# Designing a minibinder against an MjaI family restriction endonuclease

The target is an MjaI family restriction endonuclease, or possibly one domain of it.

Target sequence: MIRRTFDGYQTERKTIYEQLQKILGVEIKPAPDEWDRVYNVDFYIEVNNKFIGIQIKPSTFEHAPDYERKWREIYKESHKKFTENFGGRVFIILSVKKDNKKEILNKEVIEEIRKEIEFLKKNL

Starting binder, 65 residues: DIEEIIRLLREIRRYFRLIGRKIRMLERGEGDREDNIEIIANLFEFIEFDANRIVELLEEIRRGQ

Computed backbone of the complex, before any changes:
Amino acid sequence: MIRRTFDGYQTERKTIYEQLQKILGVEIKPAPDEWDRVYNVDFYIEVNNKFIGIQIKPSTFEHAPDYERKWREIYKESHKKFTENFGGRVFIILSVKKDNKKEILNKEVIEEIRKEIEFLKKNL
Amino acid sequence: DIEEIIRLLREIRRYFRLIGRKIRMLERGEGDREDNIEIIANLFEFIEFDANRIVELLEEIRRGQ
């Protein structure tokens, strides 16, 4: 089943990406295929010619701390290489389905992204 | 060390149990199908990562013998 249409992305990721975009007040773009394949980056935010990466993973409420820790361990090297090459941090967003609605589970990451945006703006 | 290997094996056992639960949910039509399939795939990736870490630790022990 092809869910990746020429007009959009998987419904789950599009819903979360739209929430982030609205909350942060910035444009968030889908990553090129190379960034997905090589760096495990689904979306990005461009700030002063540097790029913040965003990776979206499904989770459950009861296992979220373990999943977040585990994904950070697994993707540590590829995300580090992204930062070295493109200047910004990569953030992992955990999504969960509650009441037939996708929402961000690790909400504290939103403030971390906002701080990174501010940091990259000041280092112009 | 041996304690870290035991911890990793316990994690792997937990991941297998979660996979089994998700498979049963898929058969019953419970939850979000696409999410549960991706979670199963992710749990296999976690297991592979832990297994590789265990091999590394065992090789370190063998080299120290």
């Amino acid at each position: 089943m092809i869910r990746r249409t020429f007009d959009g992305y998987q419904t789950e990721r599009k819903t979360i990406y739209e929430q982030l975009q609205k909350i942060l007040g910035v444009e968030i773009k889908p990553a090129p295929d190379e960034w997905d394949r090589v760096y495990n980056v689904d979306f990005y935010i461009e700030v002063n010619n540097k790029f913040i990466g965003i990776q979206i993973k499904p989770s459950t409420f009861e296992h979220a701390p373990d999943y977040e820790r585990k994904w950070r361990e697994i993707y540590k090297e590829s995300h580090k290489k992204f930062t070295e090459n493109f200047g910004g941090r990569v953030f992992i967003i955990l999504s969960v389905k509650k009441d037939n609605k996708k929402e961000i589970l690790n909400k504290e990451v939103i403030e971390e992204i906002r701080k990174e945006i501010e940091f990259l703006k000041k280092n112009l | 060390d041996i304690e870290e290997i035991i911890r990793l094996l316990r994690e792997i056992r937990r991941y297998f149990r979660l996979i089994g639960r998700k498979i049963r949910m898929l058969e019953r039509g419970e939850g979000d199908r696409e999410d549960n399939i991706e979670i199963i795939a992710n749990l296999f990736e976690f297991i592979e990562f832990d297994a590789n870490r265990i091999v590394e630790l065992l090789e370190e022990i063998r080299r120290g013998q």

The site centres on a helical stretch where target Y67, W71, I74 and Y75 offer aromatic and aliphatic surface beside the target's charged D66, R69, K70 and E73. It also takes in target P58, S59, T60 and H63, and target lysines K97 and K102. The binder meets it with two helices and their connecting loop.

Every structure and binding outcome here is computed, not measured. Each variant is made from the template, the best design so far, and compared with it. Residues belong to the binder unless marked as the target's.

## 1. N42→F and F49→R

Problem: What verdict would you give N42→F with F49→R, both in helix 2, for predicted binding?

Solution: Very unfavourable; predicted binding falls sharply, and the template stays. In the template, N42 rests against target W71, and F49 against target E73 and I74. The variant cannot be placed reliably on the target, so there are no new contacts to interpret, and neither change can be blamed alone.

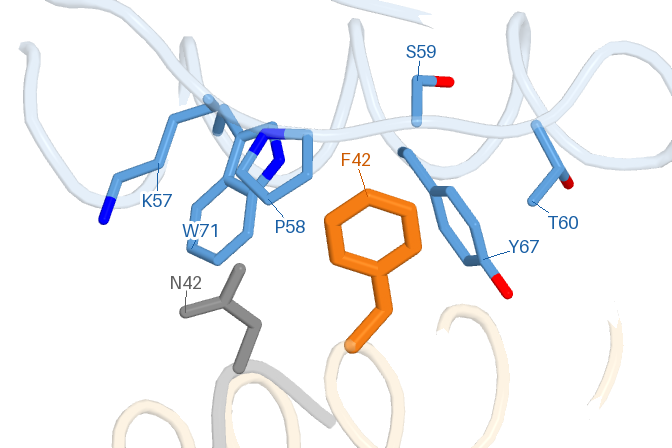
N42→F near target P58, Y67 and W71, with the old side chain gray, the new one orange and target residues blue. Only one of the repeated predictions is pictured each time, with dashes for its possible hydrogen bonds; the text counts only contacts that most of the models share.

## 2. E27→R

Problem: Relative to the template, would E27→R in helix 1 be expected to raise or lower binding?

Solution: Neither; predicted binding is about the same, and the template is kept. Neither side chain makes a lasting target contact, which probably explains why reversing the charge matters so little.

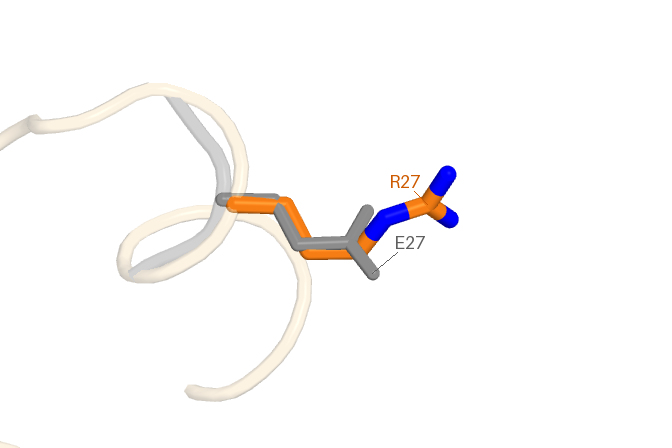
E27→R, with the old binder laid onto the new pose and no target residue near enough to draw.

## 3. E45→M

Problem: Is E45→M in helix 2 tolerated without loss of predicted affinity?

Solution: Yes, and predicted affinity even improves, so M45 enters the template. E45 lies against target W71 and hydrogen-bonds to target Y75. Methionine gives up that bond but keeps the tryptophan contact, suggesting that a flexible nonpolar chain suits this aromatic surface better than a carboxylate, which is costly to shield from water.

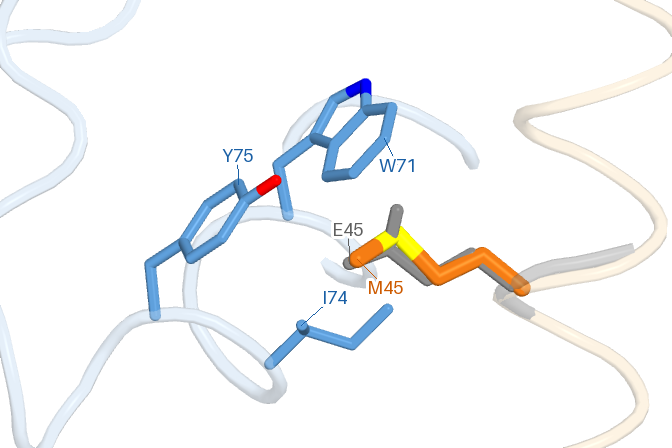
E45→M beside target W71, I74 and Y75.

## 4. E11→R and M45→A

Problem: Does pairing E11→R in helix 1 with M45→A in helix 2 give a predicted gain of affinity?

Solution: No, it greatly reduces predicted affinity, and both changes are dropped. E11 forms salt bridges with target R69 and K70; R11 pairs with target E73 but brings positive charge near target K70. Meanwhile, A45 loses methionine's contact with target W71 and only grazes target I74. Repulsion, lost packing or both could be responsible.

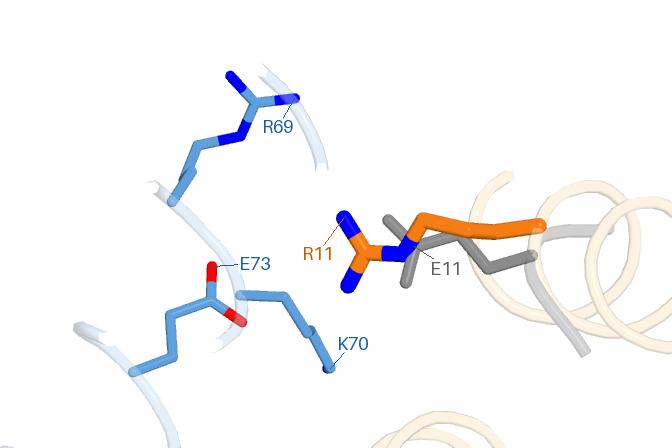
E11→R with target R69, K70 and E73.

## 5. Y15→W and N42→D

Problem: With Y15→W in helix 1 and N42→D in helix 2, would you predict a stronger or weaker binder?

Solution: Stronger, by prediction, and both changes join the template. Y15 touches target K70, while the larger W15 reaches target D66 as well. D42 keeps asparagine's contact with target W71, and F49 gains one with target K70. The broader ring may cover more surface, and an acid may suit this lysine-rich site, but their contributions cannot be separated.

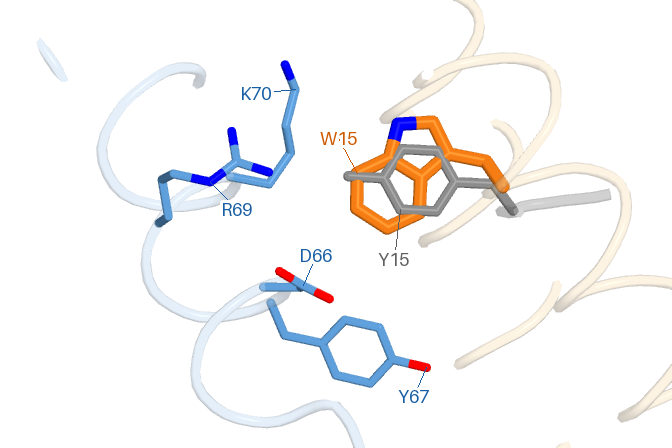
Y15→W among target D66, Y67, R69 and K70.

## 6. N52→K

Problem: How would you judge N52→K in helix 2 for predicted binding?

Solution: Neutral; predicted binding is flat, and the template stands. Neither asparagine nor lysine engages the target consistently, so the added charge apparently has no partner there.

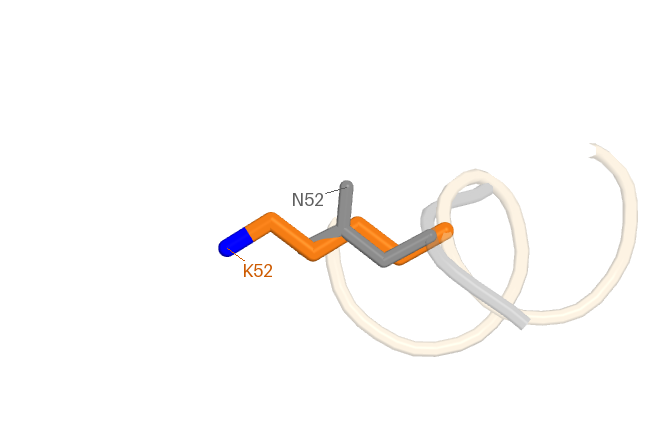
N52→K, with no target residue close enough to show.

## 7. R7→D

Problem: Would R7→D in helix 1 be expected to raise or lower binding?

Solution: Neither; expected binding hardly moves, and R7 is retained. Arginine sits near the like-charged target R69, whereas aspartate has no persistent target contact. E11 also loses its proximity to target E73. Removing these apparent repulsions brings no clear benefit, perhaps because water already screens them.

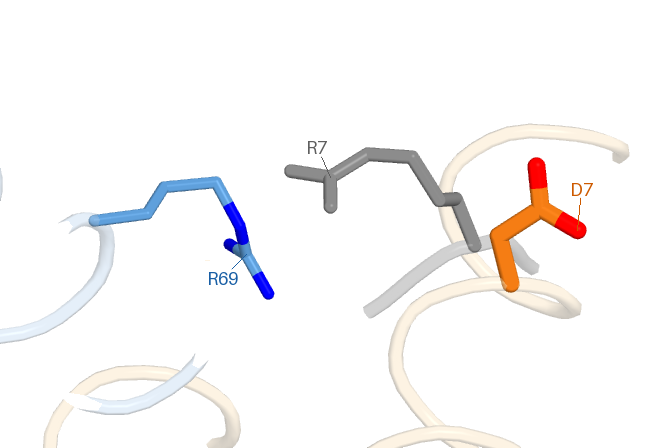
R7→D and target R69.

## 8. E38→Q and I39→K

Problem: Are E38→Q and I39→K, together in helix 2, tolerated without loss of predicted affinity?

Solution: No, predicted affinity is lost, so neither is kept. E38 leans on target P58, which Q38 only brushes. I39 nestles against target P58, S59 and Y67; K39 instead lies along target S59 and T60, hydrogen-bonding to that serine's backbone. The new bond may not repay the lost nonpolar contact, though either change could account for the decline.

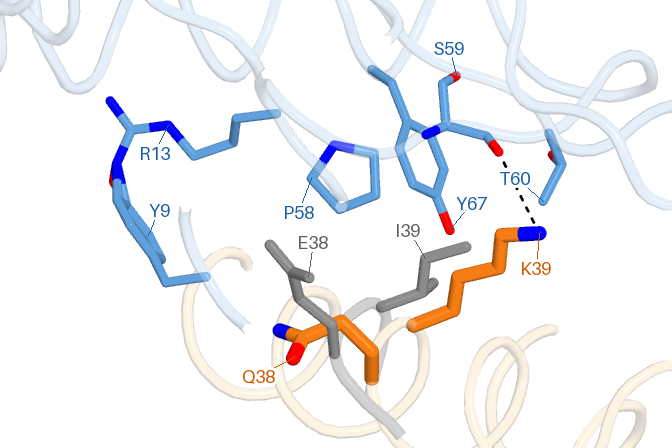
I39→K and E38→Q near target P58, S59, T60 and Y67.

## 9. E38→W and D42→L

Problem: Is E38→W with D42→L, both in helix 2, predicted to be a gain-of-affinity pair?

Solution: No, modelled affinity drops steeply, and the template is unchanged. Where E38 contacts target P58, W38 reaches target T5, F6 and Y9 and hydrogen-bonds to the threonine's backbone. L42 retains target W71 and adds target P58. However, I39 trades target P58, S59 and Y67 for target T60, suggesting that the bulkier pair displaces a useful neighbour.

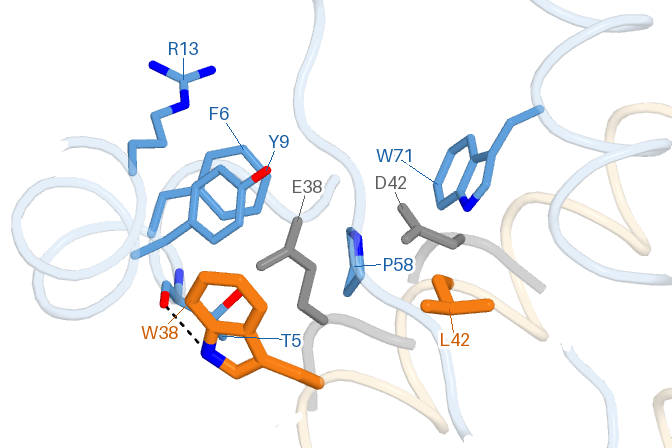
E38→W and D42→L with target T5, F6, Y9, P58 and W71.

## 10. E38→V and L43→V

Problem: If E38→V and L43→V are made in helix 2, would you expect a stronger or weaker binder?

Solution: Weaker, as modelled, so the pair is set aside. V38 preserves the contact with target P58, but V43 loses leucine's light touch on target Y67. Elsewhere, R14 loses its salt bridge to target D66, I39 leaves target P58, and F49 leaves target K70. Short, β-branched valines are poor helix formers and may alter how the helix sits.

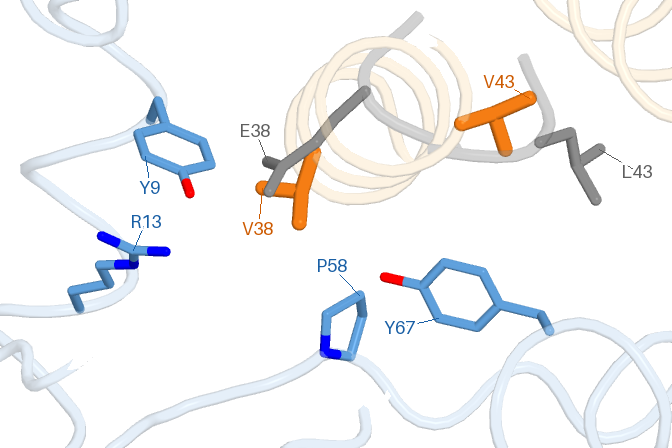
E38→V and L43→V with target Y9, R13, P58 and Y67.

## 11. F46→L

Problem: What verdict would you give F46→L in helix 2 for predicted binding?

Solution: Strongly unfavourable; predicted binding goes far down, and F46 stays. Both side chains touch target Y67, K70, W71 and I74, and D42 even gains a salt bridge to target K57, so the contacts alone do not explain the loss. A flat aromatic ring plausibly fits among these residues more closely than leucine can.

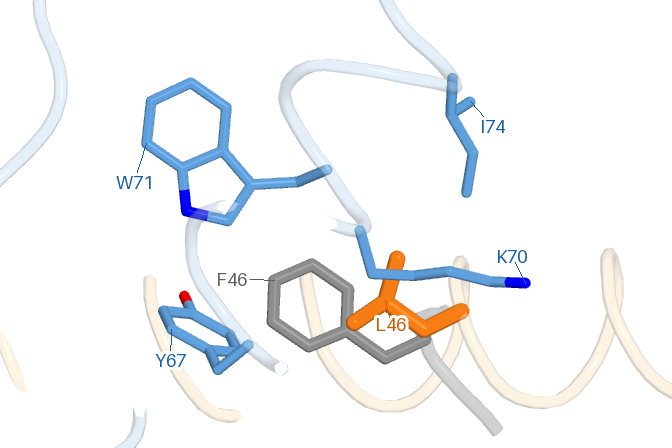
F46→L amid target Y67, K70, W71 and I74.

## 12. E11→W and K22→P

Problem: Relative to the template, would E11→W with K22→P, both in helix 1, be expected to raise or lower binding?

Solution: Neither; computed binding is comparable, and the template remains. W11 exchanges salt bridges to target R69 and K70 for packing against target D66 and R69. P22 loses lysine's faint contact with target T60, while E38 gains a salt bridge to target K57. Gains and losses may cancel, so this does not show that proline, usually disruptive in helices, is harmless alone.

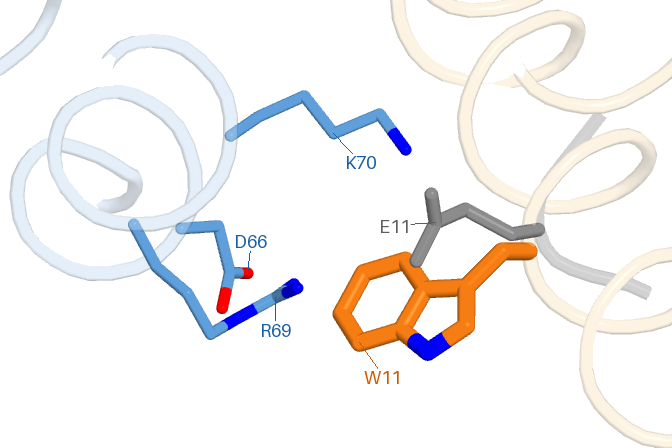
E11→W beside target D66, R69 and K70.

## 13. D42→L

Problem: Is D42→L alone, in helix 2, tolerated without loss of predicted affinity?

Solution: No, predicted affinity declines, and D42 is kept. Aspartate contacts target W71; leucine adds target P58 and Y67, but I39 shifts from target P58 toward target T60, as in variant 9. Leucine may compete with its neighbour for space. Touching more of the target need not improve the fit.

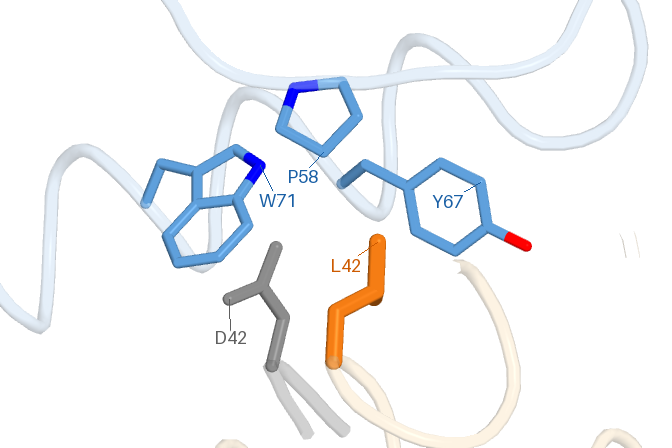
D42→L with target P58, Y67 and W71.

## 14. M45→E and D50→N

Problem: Do M45→E and D50→N, both in helix 2, bring a predicted gain of affinity?

Solution: No, they reduce predicted affinity and are not adopted. E45 keeps methionine's contact with target W71 but not with target I74. N50 replaces a salt bridge to target K70 with a hydrogen bond, and W15 loses target D66. Undoing variant 3 probably contributes, leaving the effect of D50→N uncertain.

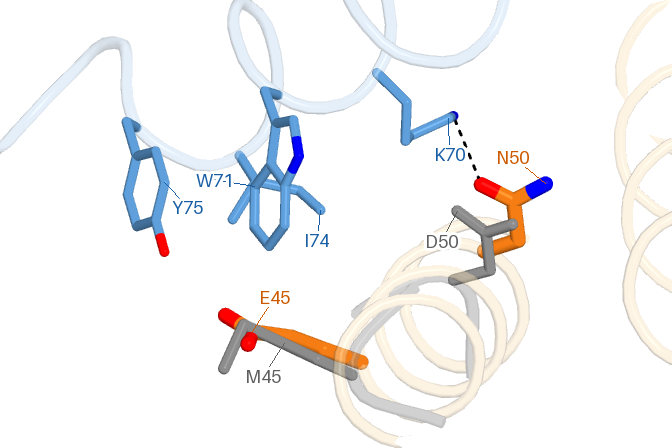
M45→E and D50→N near target K70, W71, I74 and Y75.

## 15. E34→L

Problem: With E34→L in helix 2, would you predict a stronger or weaker binder?

Solution: Neither; the prediction is much as before, and the template holds. Glutamate and leucine both lack a stable target contact, so the added nonpolar surface seems to go unused.

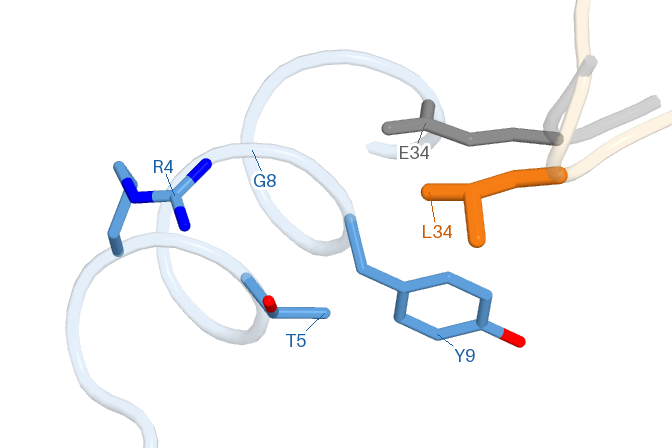
E34→L with target R4, T5, G8 and Y9.

## 16. F46→V

Problem: How would you judge F46→V in helix 2 for predicted binding?

Solution: Unfavourable; predicted binding goes down, and F46 remains. Valine still meets target K70, W71 and I74 but misses target Y67. D42 gains a salt bridge to target K57, while E11 loses its bridge to target R69 and W15 parts from target D66. Both aliphatic replacements point to the ring's value, although the contacts do not explain why valine costs less than leucine.

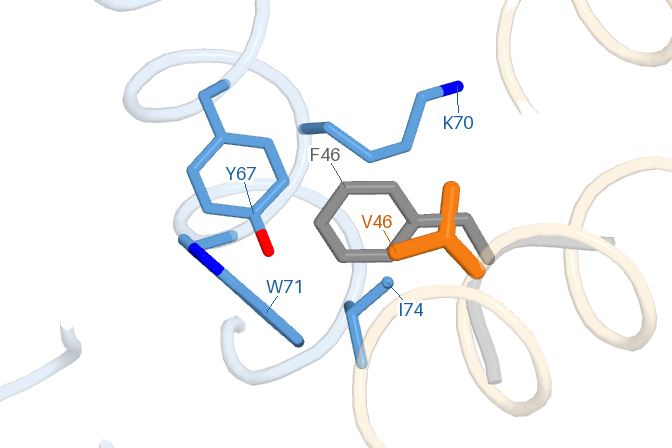
F46→V with target Y67, K70, W71 and I74.

## 17. E34→Y

Problem: Would E34→Y in helix 2 be expected to raise or lower binding?

Solution: Neither; expected binding is essentially level, so E34 stays. Tyrosine reaches target Y9, whereas glutamate has no regular partner, but this peripheral contact seems to add little.

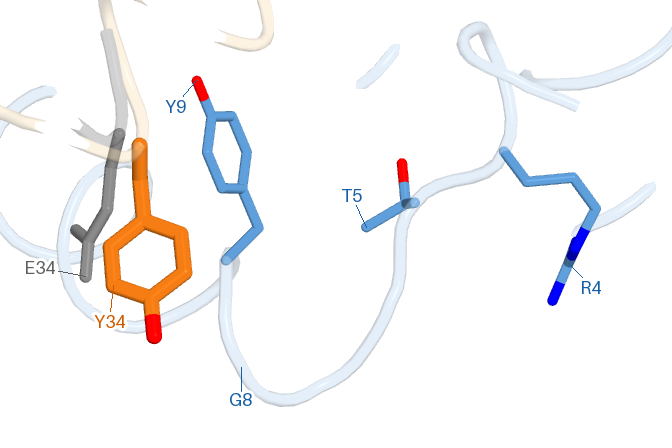
E34→Y near target R4, T5, G8 and Y9.

## 18. L18→Q

Problem: Is L18→Q in helix 1 tolerated without loss of predicted affinity?

Solution: Yes, and predicted affinity rises, so Q18 joins the template. Glutamine preserves leucine's contact with target H63 and adds a hydrogen bond to target Y67. An amide plausibly suits these polar aromatic neighbours. Elsewhere, R14 loses its salt bridge to target D66, while E11 and D50 no longer sit near the like-charged target E73.

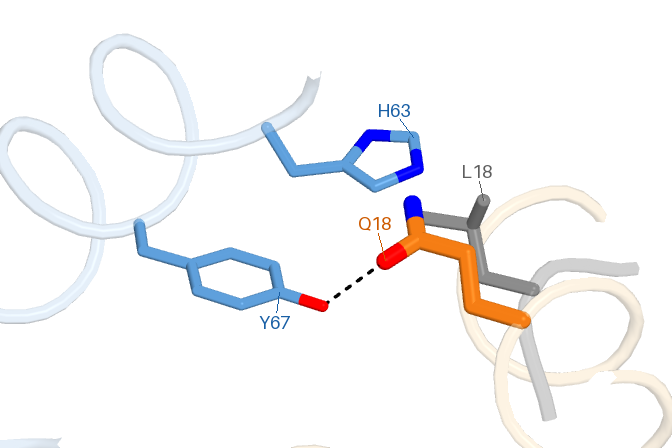
L18→Q beside target H63 and Y67.

## What the predictions favour

The best design is variant 18, which carries Y15→W, L18→Q, N42→D and E45→M. It is predicted to bind far better than the starting binder, with a confidently modelled interface.

Final sequence: DIEEIIRLLREIRRWFRQIGRKIRMLERGEGDREDNIEIIADLFMFIEFDANRIVELLEEIRRGQ

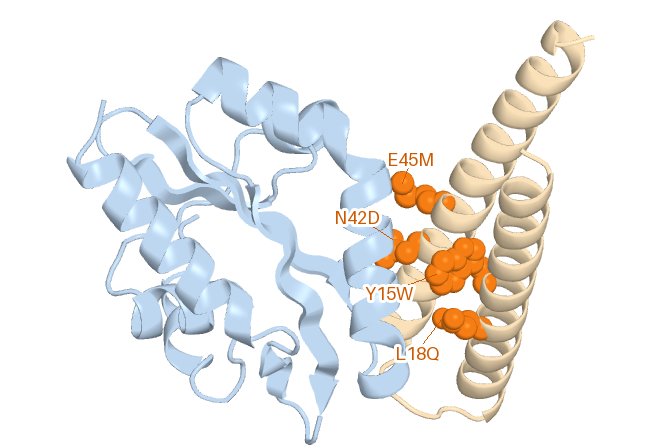
The final complex, with the target pale blue, the binder pale orange and side chains that differ from the start as orange spheres.

On helix 2, the predictions favour aromatic F46 among target Y67, K70, W71 and I74, and a long nonpolar side chain, M45, against target W71. At position 42, small, polar aspartate is preferred to leucine. Nonpolar I39 near target P58 and Y67 also appears useful, though that evidence is indirect. E38, L43 and F49 extend the packing, but none is tested alone.

On helix 1, the predictions favour glutamine at position 18, hydrogen-bonding to target Y67. W15 covers target Y67 and K70, with its benefit seen only alongside D42. Around this core, acids meet basic residues: E11 pairs with target R69 and K70, D50 with target K70, D32 with target K97, and D35 with target K102. Their individual worth is untested.

The predictions argue against aliphatic replacements for F46, leucine at position 42, glutamate at position 45 and, more tentatively, changes that draw I39 away from target P58. The changes tried at positions 7, 27, 34 and 52 offer no clear predicted gain.